# Side-chain replacements in a minibinder for a Borreliella type ISP restriction/modification enzyme

The target was a type ISP restriction/modification enzyme from Borreliella, possibly a single domain of it.

Target sequence: MLFLDKKFTAEEILGYIYAILYSNIYRDRFYEHLQIDFPKIIFVDNADIFVTLGKLGTDLINSHLVKVVPTININIGKCFSFLDETLKQNSIIEKVFYKEETNELYYNQTSRFINVSKEVYNYTIGSYQTLKSYLTYRKGREMPSKEVEHLEKVIKTIHYTIGIQKKIDSIISNLKEFNENFTLKSA

Starting binder sequence: MSSSKFVRKLKKLFDDVVKEHDEALKEFLGEEEAEEFSRFLRSALRNVLSSLSENPSSIRLFRRR

Modelled complex:
Amino acid sequence: MLFLDKKFTAEEILGYIYAILYSNIYRDRFYEHLQIDFPKIIFVDNADIFVTLGKLGTDLINSHLVKVVPTININIGKCFSFLDETLKQNSIIEKVFYKEETNELYYNQTSRFINVSKEVYNYTIGSYQTLKSYLTYRKGREMPSKEVEHLEKVIKTIHYTIGIQKKIDSIISNLKEFNENFTLKSA
Amino acid sequence: MSSSKFVRKLKKLFDDVVKEHDEALKEFLGEEEAEEFSRFLRSALRNVLSSLSENPSSIRLFRRR
Repeated sequence: MLFLDKKFTAEEILGYIYAILYSNIYRDRFYEHLQIDFPKIIFVDNADIFVTLGKLGTDLINSHLVKVVPTININIGKCFSFLDETLKQNSIIEKVFYKEETNELYYNQTSRFINVSKEVYNYTIGSYQTLKSYLTYRKGREMPSKEVEHLEKVIKTIHYTIGIQKKIDSIISNLKEFNENFTLKSA
Repeated sequence: MSSSKFVRKLKKLFDDVVKEHDEALKEFLGEEEAEEFSRFLRSALRNVLSSLSENPSSIRLFRRR
């Protein structure tokens, strides 16, 4: 504990723990077994790596709490209710369909979110596919403009989150103690 | 800051984040599925906090080489 209270804030340590728990490497290895037992979080013994992972974890926290919405590409997740020139937006969620060849997530015949990568569509929290579950849960209901705007924000947030997770996993995959200690018998 | 004060602050931060995360998840997944994942996240974070509270010196963040 000397290192924690002398060199790092509680916020930095929380960020580190969050990054590890949301690492795809960690989740892939431990999700199935966490229902029975929880392995200890392995702490790195390199301060620069610890700080880097901590900052990435803080970015995840802010992204997951929707405190900061990145606007890097306004068209990521933009919703279109495209019909012919004579039809209005269909606001009813009828069928959730992901069109991989065009990166479009439909919620009825004509309404869809564009620039939804397969990684974003497949993004899960726990065992639940976030975007598919959200829309499926609301099948038969209207999708008013306020909810459309919210889901556009969620898609952008997921896109950003995946980028952060890739950076975390890149760092973790280069650390032998993490690869060796992510067996069921963490050290 | 003393080790006890530090752990209490860390616990408060965890509790706040877990609460906000739980609320965000309900919007995405519905209440039942959000509760399942929030229980998982809460349990994992509390295991870390319990380890820090029971034996704070057992965490080895910066071993000198």

All structures and binding changes were predicted by a computational model rather than measured.

## Round 1: G30->A, F40->Y and P56->A

Relative to the starting design, the first parent, G30->A, F40->Y and P56->A seemed to leave predicted complex formation unaffected. They lay in a binder loop, helix 2 and helix 3, respectively. Neither design could be placed reliably on the target, and the parent was kept.

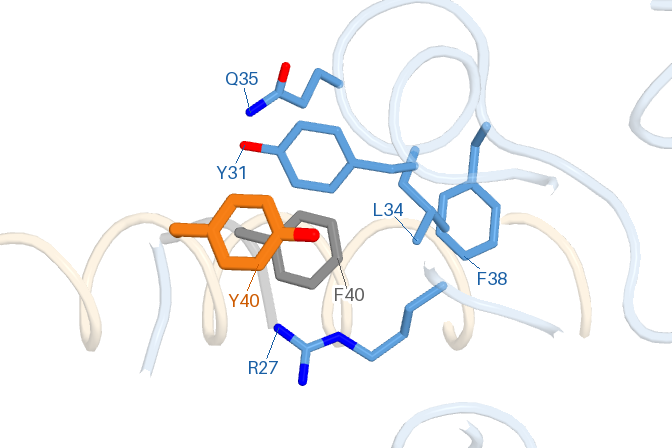
F40->Y, with the old side chain gray, the new one orange and target residues, including L34 and F38, blue. In every panel, a dashed line is a polar contact in that particular model; the description keeps to bonds found in a majority of the models.

## Round 2: F6->Y, L29->M and P56->V

With F6->Y and L29->M in helix 1 and P56->V in helix 3, the binder was predicted to bind as before. Its placement remained uncertain, leaving no contacts to interpret, and the replacements were dropped.

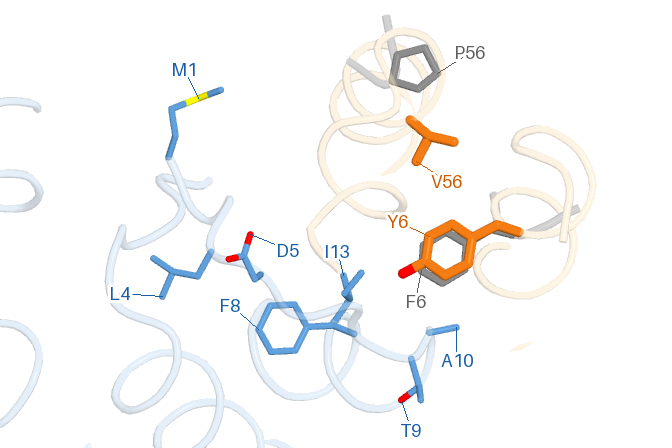
F6->Y and P56->V with target residues including M1, A10 and I13.

## Round 3: L29->V and L41->I

When L29->V and L41->I were introduced, modelled binding was essentially unchanged. V29 in helix 1 rested against target I125, while binder I41 in helix 2 found no consistent partner. Neither was retained.

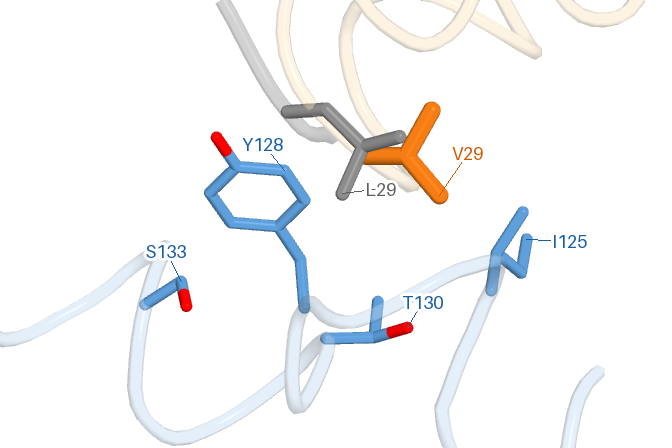
L29->V with target I125, Y128, T130 and S133.

## Round 4: F37->Y

Compared with the parent, F37->Y in helix 2 appeared neutral for predicted complex formation. The tyrosine, which added a hydroxyl, hydrogen-bonded to target Y22 and lay against target I125 and G126. These contacts brought no clear gain, so F37 stayed.

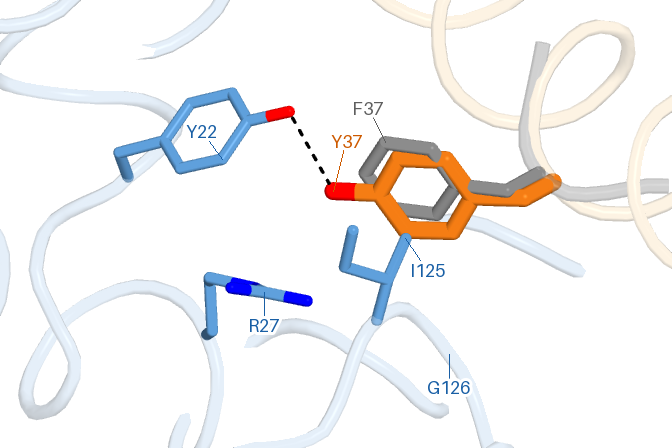
F37->Y with target Y22, R27, I125 and G126.

## Round 5: F14->Y

Once F14->Y was made in helix 1, the binder was expected to hold the target as before. The more polar ring did not settle its position, and the parent stood.

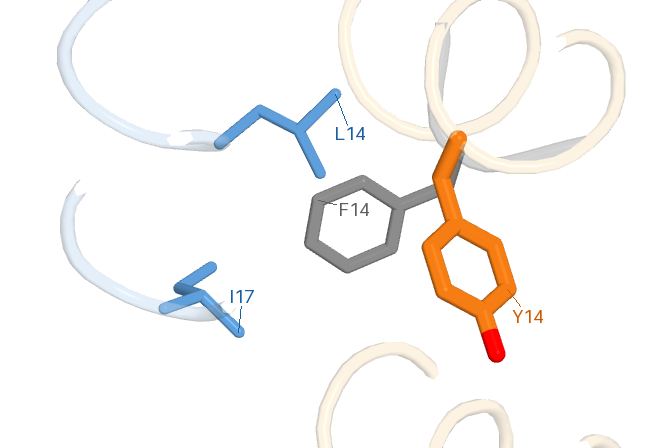
F14->Y with target L14 and I17.

## Round 6: E33->F

Introducing E33->F into helix 2 left computed binding about the same. The ring that replaced the acidic side chain met target Y128, but this aromatic pairing was apparently insufficient and was not kept.

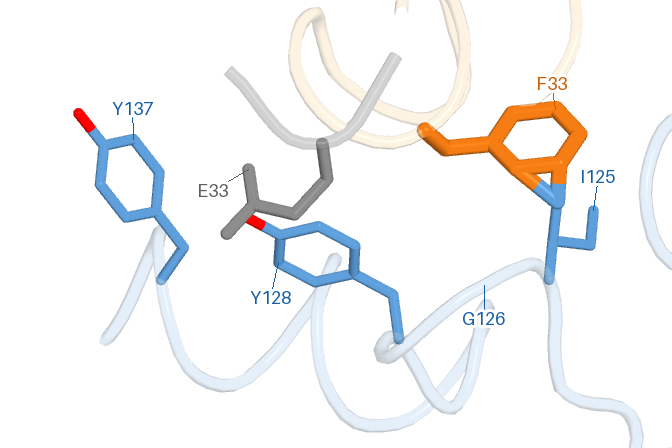
E33->F with target I125, G126, Y128 and Y137.

## Round 7: L45->F

Relative to the parent, L45->F was predicted to favor complex formation. Whereas the parent had no reliable placement, F45 in helix 2 nestled against target L14, I17 and L21. The larger ring probably filled this hydrophobic helical surface better than leucine. This variant became the parent.

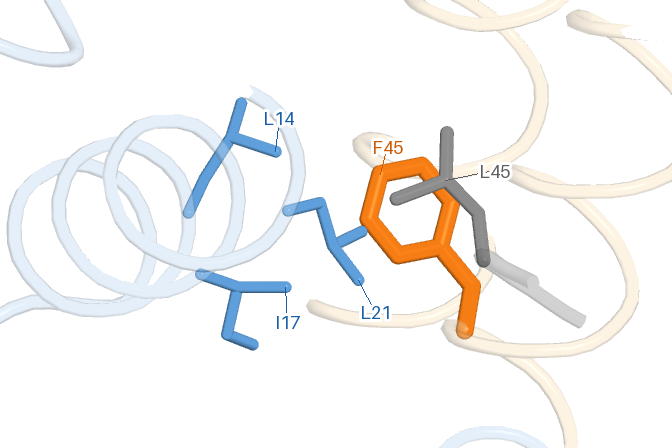
L45->F with target L14, I17 and L21.

## Round 8: S43->R

With S43->R in helix 2, the binder was modelled to bind as before. Serine had only grazed target F38, whereas the longer arginine lay against it. The closer contact offered no evident advantage, and S43 remained.

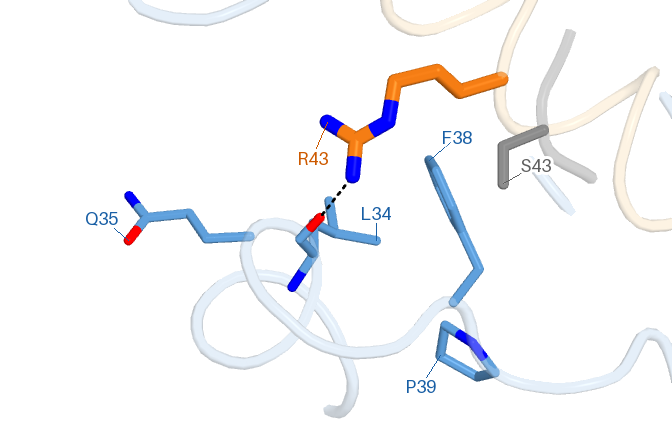
S43->R with target L34, Q35, F38 and P39.

## Round 9: V7->A

When V7->A entered helix 1, predicted binding hardly changed. Neither side chain engaged the target consistently, which may explain the tolerance, although binder F45 lost contact with target L21. The parent kept V7.

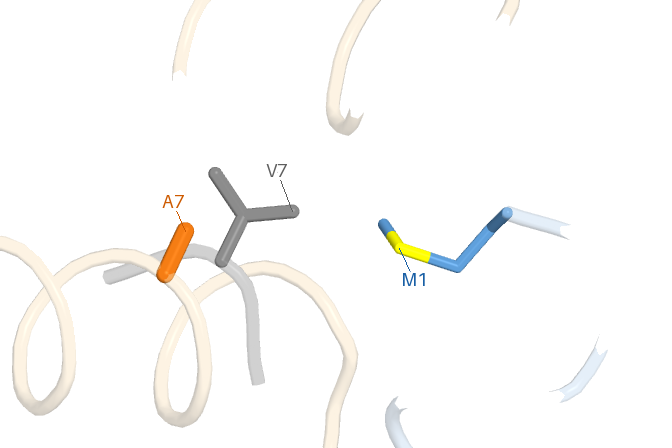
V7->A with target M1.

## Round 10: F37->D

Against the parent, F37->D seemed to favor modelled complex formation. Phenylalanine had leaned on target Y22. Aspartate hydrogen-bonded to it, formed a salt bridge with target R27 and touched target I125. Further along helix 2, L41 gained contacts with target Y18 and Y22, and A44 with target F38.

Tyrosine had also hydrogen-bonded to target Y22 without benefit, albeit in an earlier parent, so aspartate's charge or smaller size plausibly mattered. D37 was carried forward.

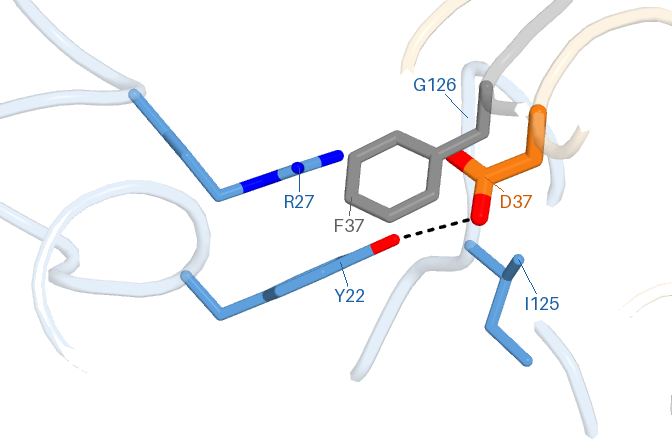
F37->D with target Y22, R27, I125 and G126.

## Round 11: S51->Q and S58->R

Once S51->Q and S58->R were made, the binder was predicted to bind more tightly. In helix 2, S51 had scarcely reached target K40, while Q51 packed against target K40 and I41 and hydrogen-bonded to the latter's backbone. Position 58 in helix 3 had no steady partner before or after.

Elsewhere, binder F28 gained target L151, binder S43 settled onto target F38, and binder F40 exchanged target L34 for F30. Glutamine's reach offered a possible explanation, but neither replacement was tested alone. Both entered the parent.

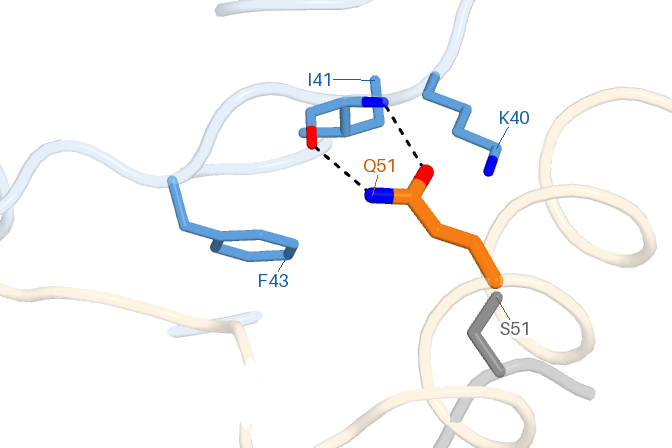
S51->Q with target K40, I41 and F43.

## Round 12: F14->R, E20->L and L61->I

When F14->R, E20->L and L61->I were introduced, predicted binding was greatly weakened, and the binder could no longer be placed reliably. In the parent's helix 1, F14 had covered target L14 and I17, while E20 had touched target L65 and formed a salt bridge with target K67. L61 in helix 3 had made only glancing contacts.

Putting charge on a hydrophobic patch and removing a charge pair were both plausible causes, though their effects could not be separated. The variant was discarded.

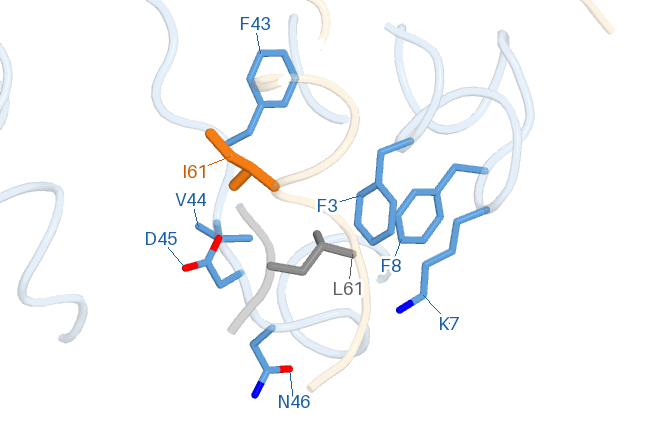
L61->I, with the variant laid onto the parent's pose, and target residues including F8, V44, D45 and N46.

## Round 13: L13->F, L52->F and F62->L

Relative to the parent, L13->F, L52->F and F62->L were computed to strongly disfavor complex formation. In helix 1, F13 kept target A10 and E11 and added L14. In helix 2, F52 kept target M1 and F43 and added L4 and I13. In helix 3, L62 lay against target I42 and D45, where F62 had brushed target D45 and E177.

Binder H21 and L29 also gained contacts, but binder L10, F28 and S43 lost target I13, L151 and F38, respectively. The bulkier rings may have disturbed the fit, though the contacts did not clearly explain so large a decline. The parent was retained.

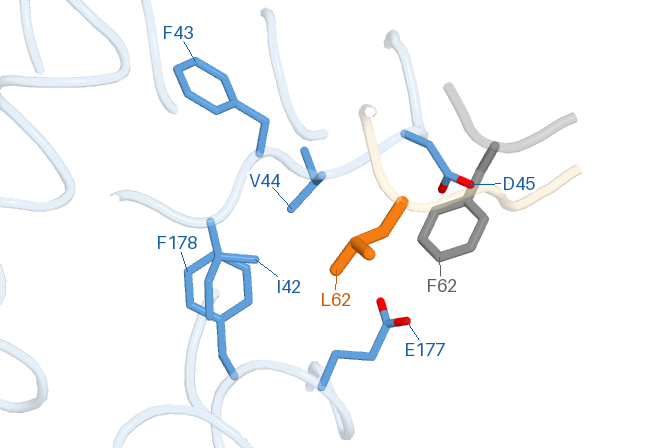
F62->L, with the parent laid onto the new pose, and target residues including I42, D45 and E177.

## Round 14: L61->I and F62->S

With L61->I and F62->S in helix 3, the binder was expected to bind as before. Both positions went from marginal to definite contact: I61 met target L4, and S62 hydrogen-bonded to target D45. Binder F6 also reached target T9. Neither replacement was kept, but the result suggested that L61->I had not driven the loss in round 12.

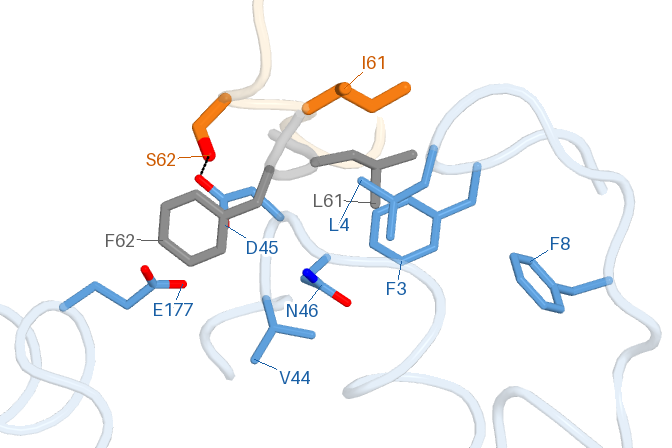
L61->I and F62->S with target residues including L4, F8 and D45.

## Round 15: F14->M, H21->Y and S43->R

When F14->M, H21->Y and S43->R were introduced, predicted binding improved. Methionine, flexible but still hydrophobic, preserved the packing against target L14 and I17. Y21 in helix 1 pressed against target H64 and L65, which histidine had only skimmed. R43 kept the contact with target F38 and added a hydrogen bond to the backbone of target I36.

The binder also shifted: its V17 gained target I61 and its L29 gained target Y128, while its L10 lost target A10 and I13 and its F28 lost target L151. S43->R alone had been neutral in an earlier parent, and no single replacement could be credited. All three were carried forward.

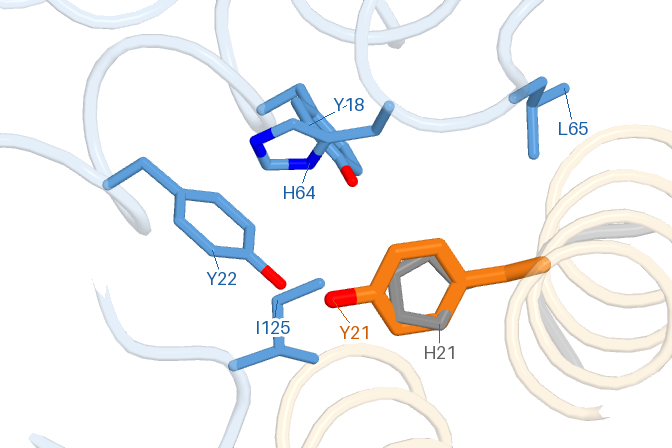
H21->Y with target residues including Y18, Y22, H64 and L65.

## Round 16: L13->Q, E33->A and I59->L

Compared with the parent, L13->Q, E33->A and I59->L seemed to leave predicted complex formation unaffected. Q13 retained leucine's contacts with target A10 and E11 and added hydrogen bonding to E11. A33 still touched target Y128, and L59 in helix 3 reached target M1, where isoleucine had lacked a partner.

Binder F6 and F28 gained contacts, binder L29 traded target Y128 for T130, and binder K9 lost its salt bridge with target E11. Gains and losses may have cancelled, and the parent stood.

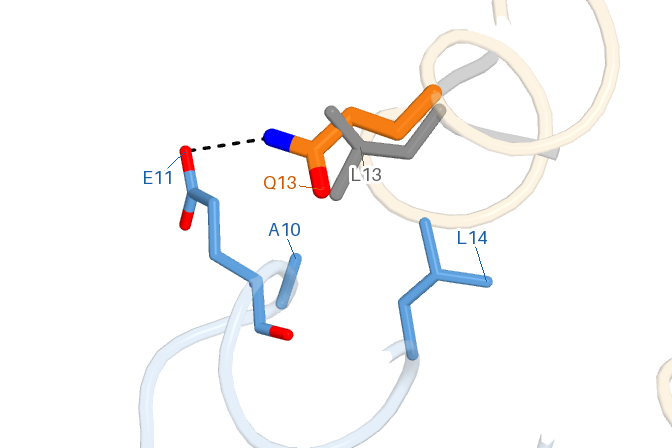
L13->Q with target A10, E11 and L14.

## The resulting design

The best design came from round 15 and carried F14->M, H21->Y, F37->D, S43->R, L45->F, S51->Q and S58->R. It had a confidently modelled interface and was predicted to bind far better than the starting design.

Final sequence: MSSSKFVRKLKKLMDDVVKEYDEALKEFLGEEEAEEDSRFLRRAFRNVLSQLSENPSRIRLFRRR

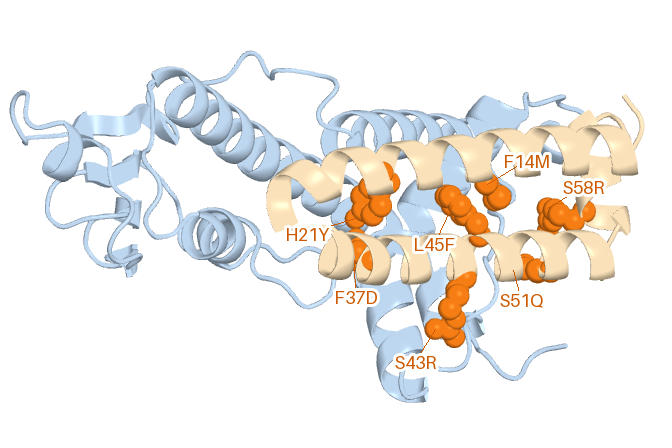
The final complex, with the target pale blue, the binder pale orange and the replaced side chains as orange spheres.

## What this target wanted from a binder

The predictions favored hydrophobic cover for target L14, I17 and L21, supplied by phenylalanine at binder position 45 and methionine or phenylalanine at 14. At binder position 37, they favored a small acidic side chain. L45->F and F37->D were the only gains isolated to single replacements, although D37 finally touched target I125 and hydrogen-bonded to the backbone of target G126 instead of pairing with target R27.

Grouped replacements gave less direct support for tyrosine at binder position 21, against target H64 and L65, and for long polar side chains at binder positions 43 and 51, reaching the target's loop backbone.

The predictions argued against charging binder position 14 while removing the glutamate at 20, and against bulky rings at 13 and 52 combined with leucine at 62. Extra contacts, such as those made by helix 3, often brought no predicted gain.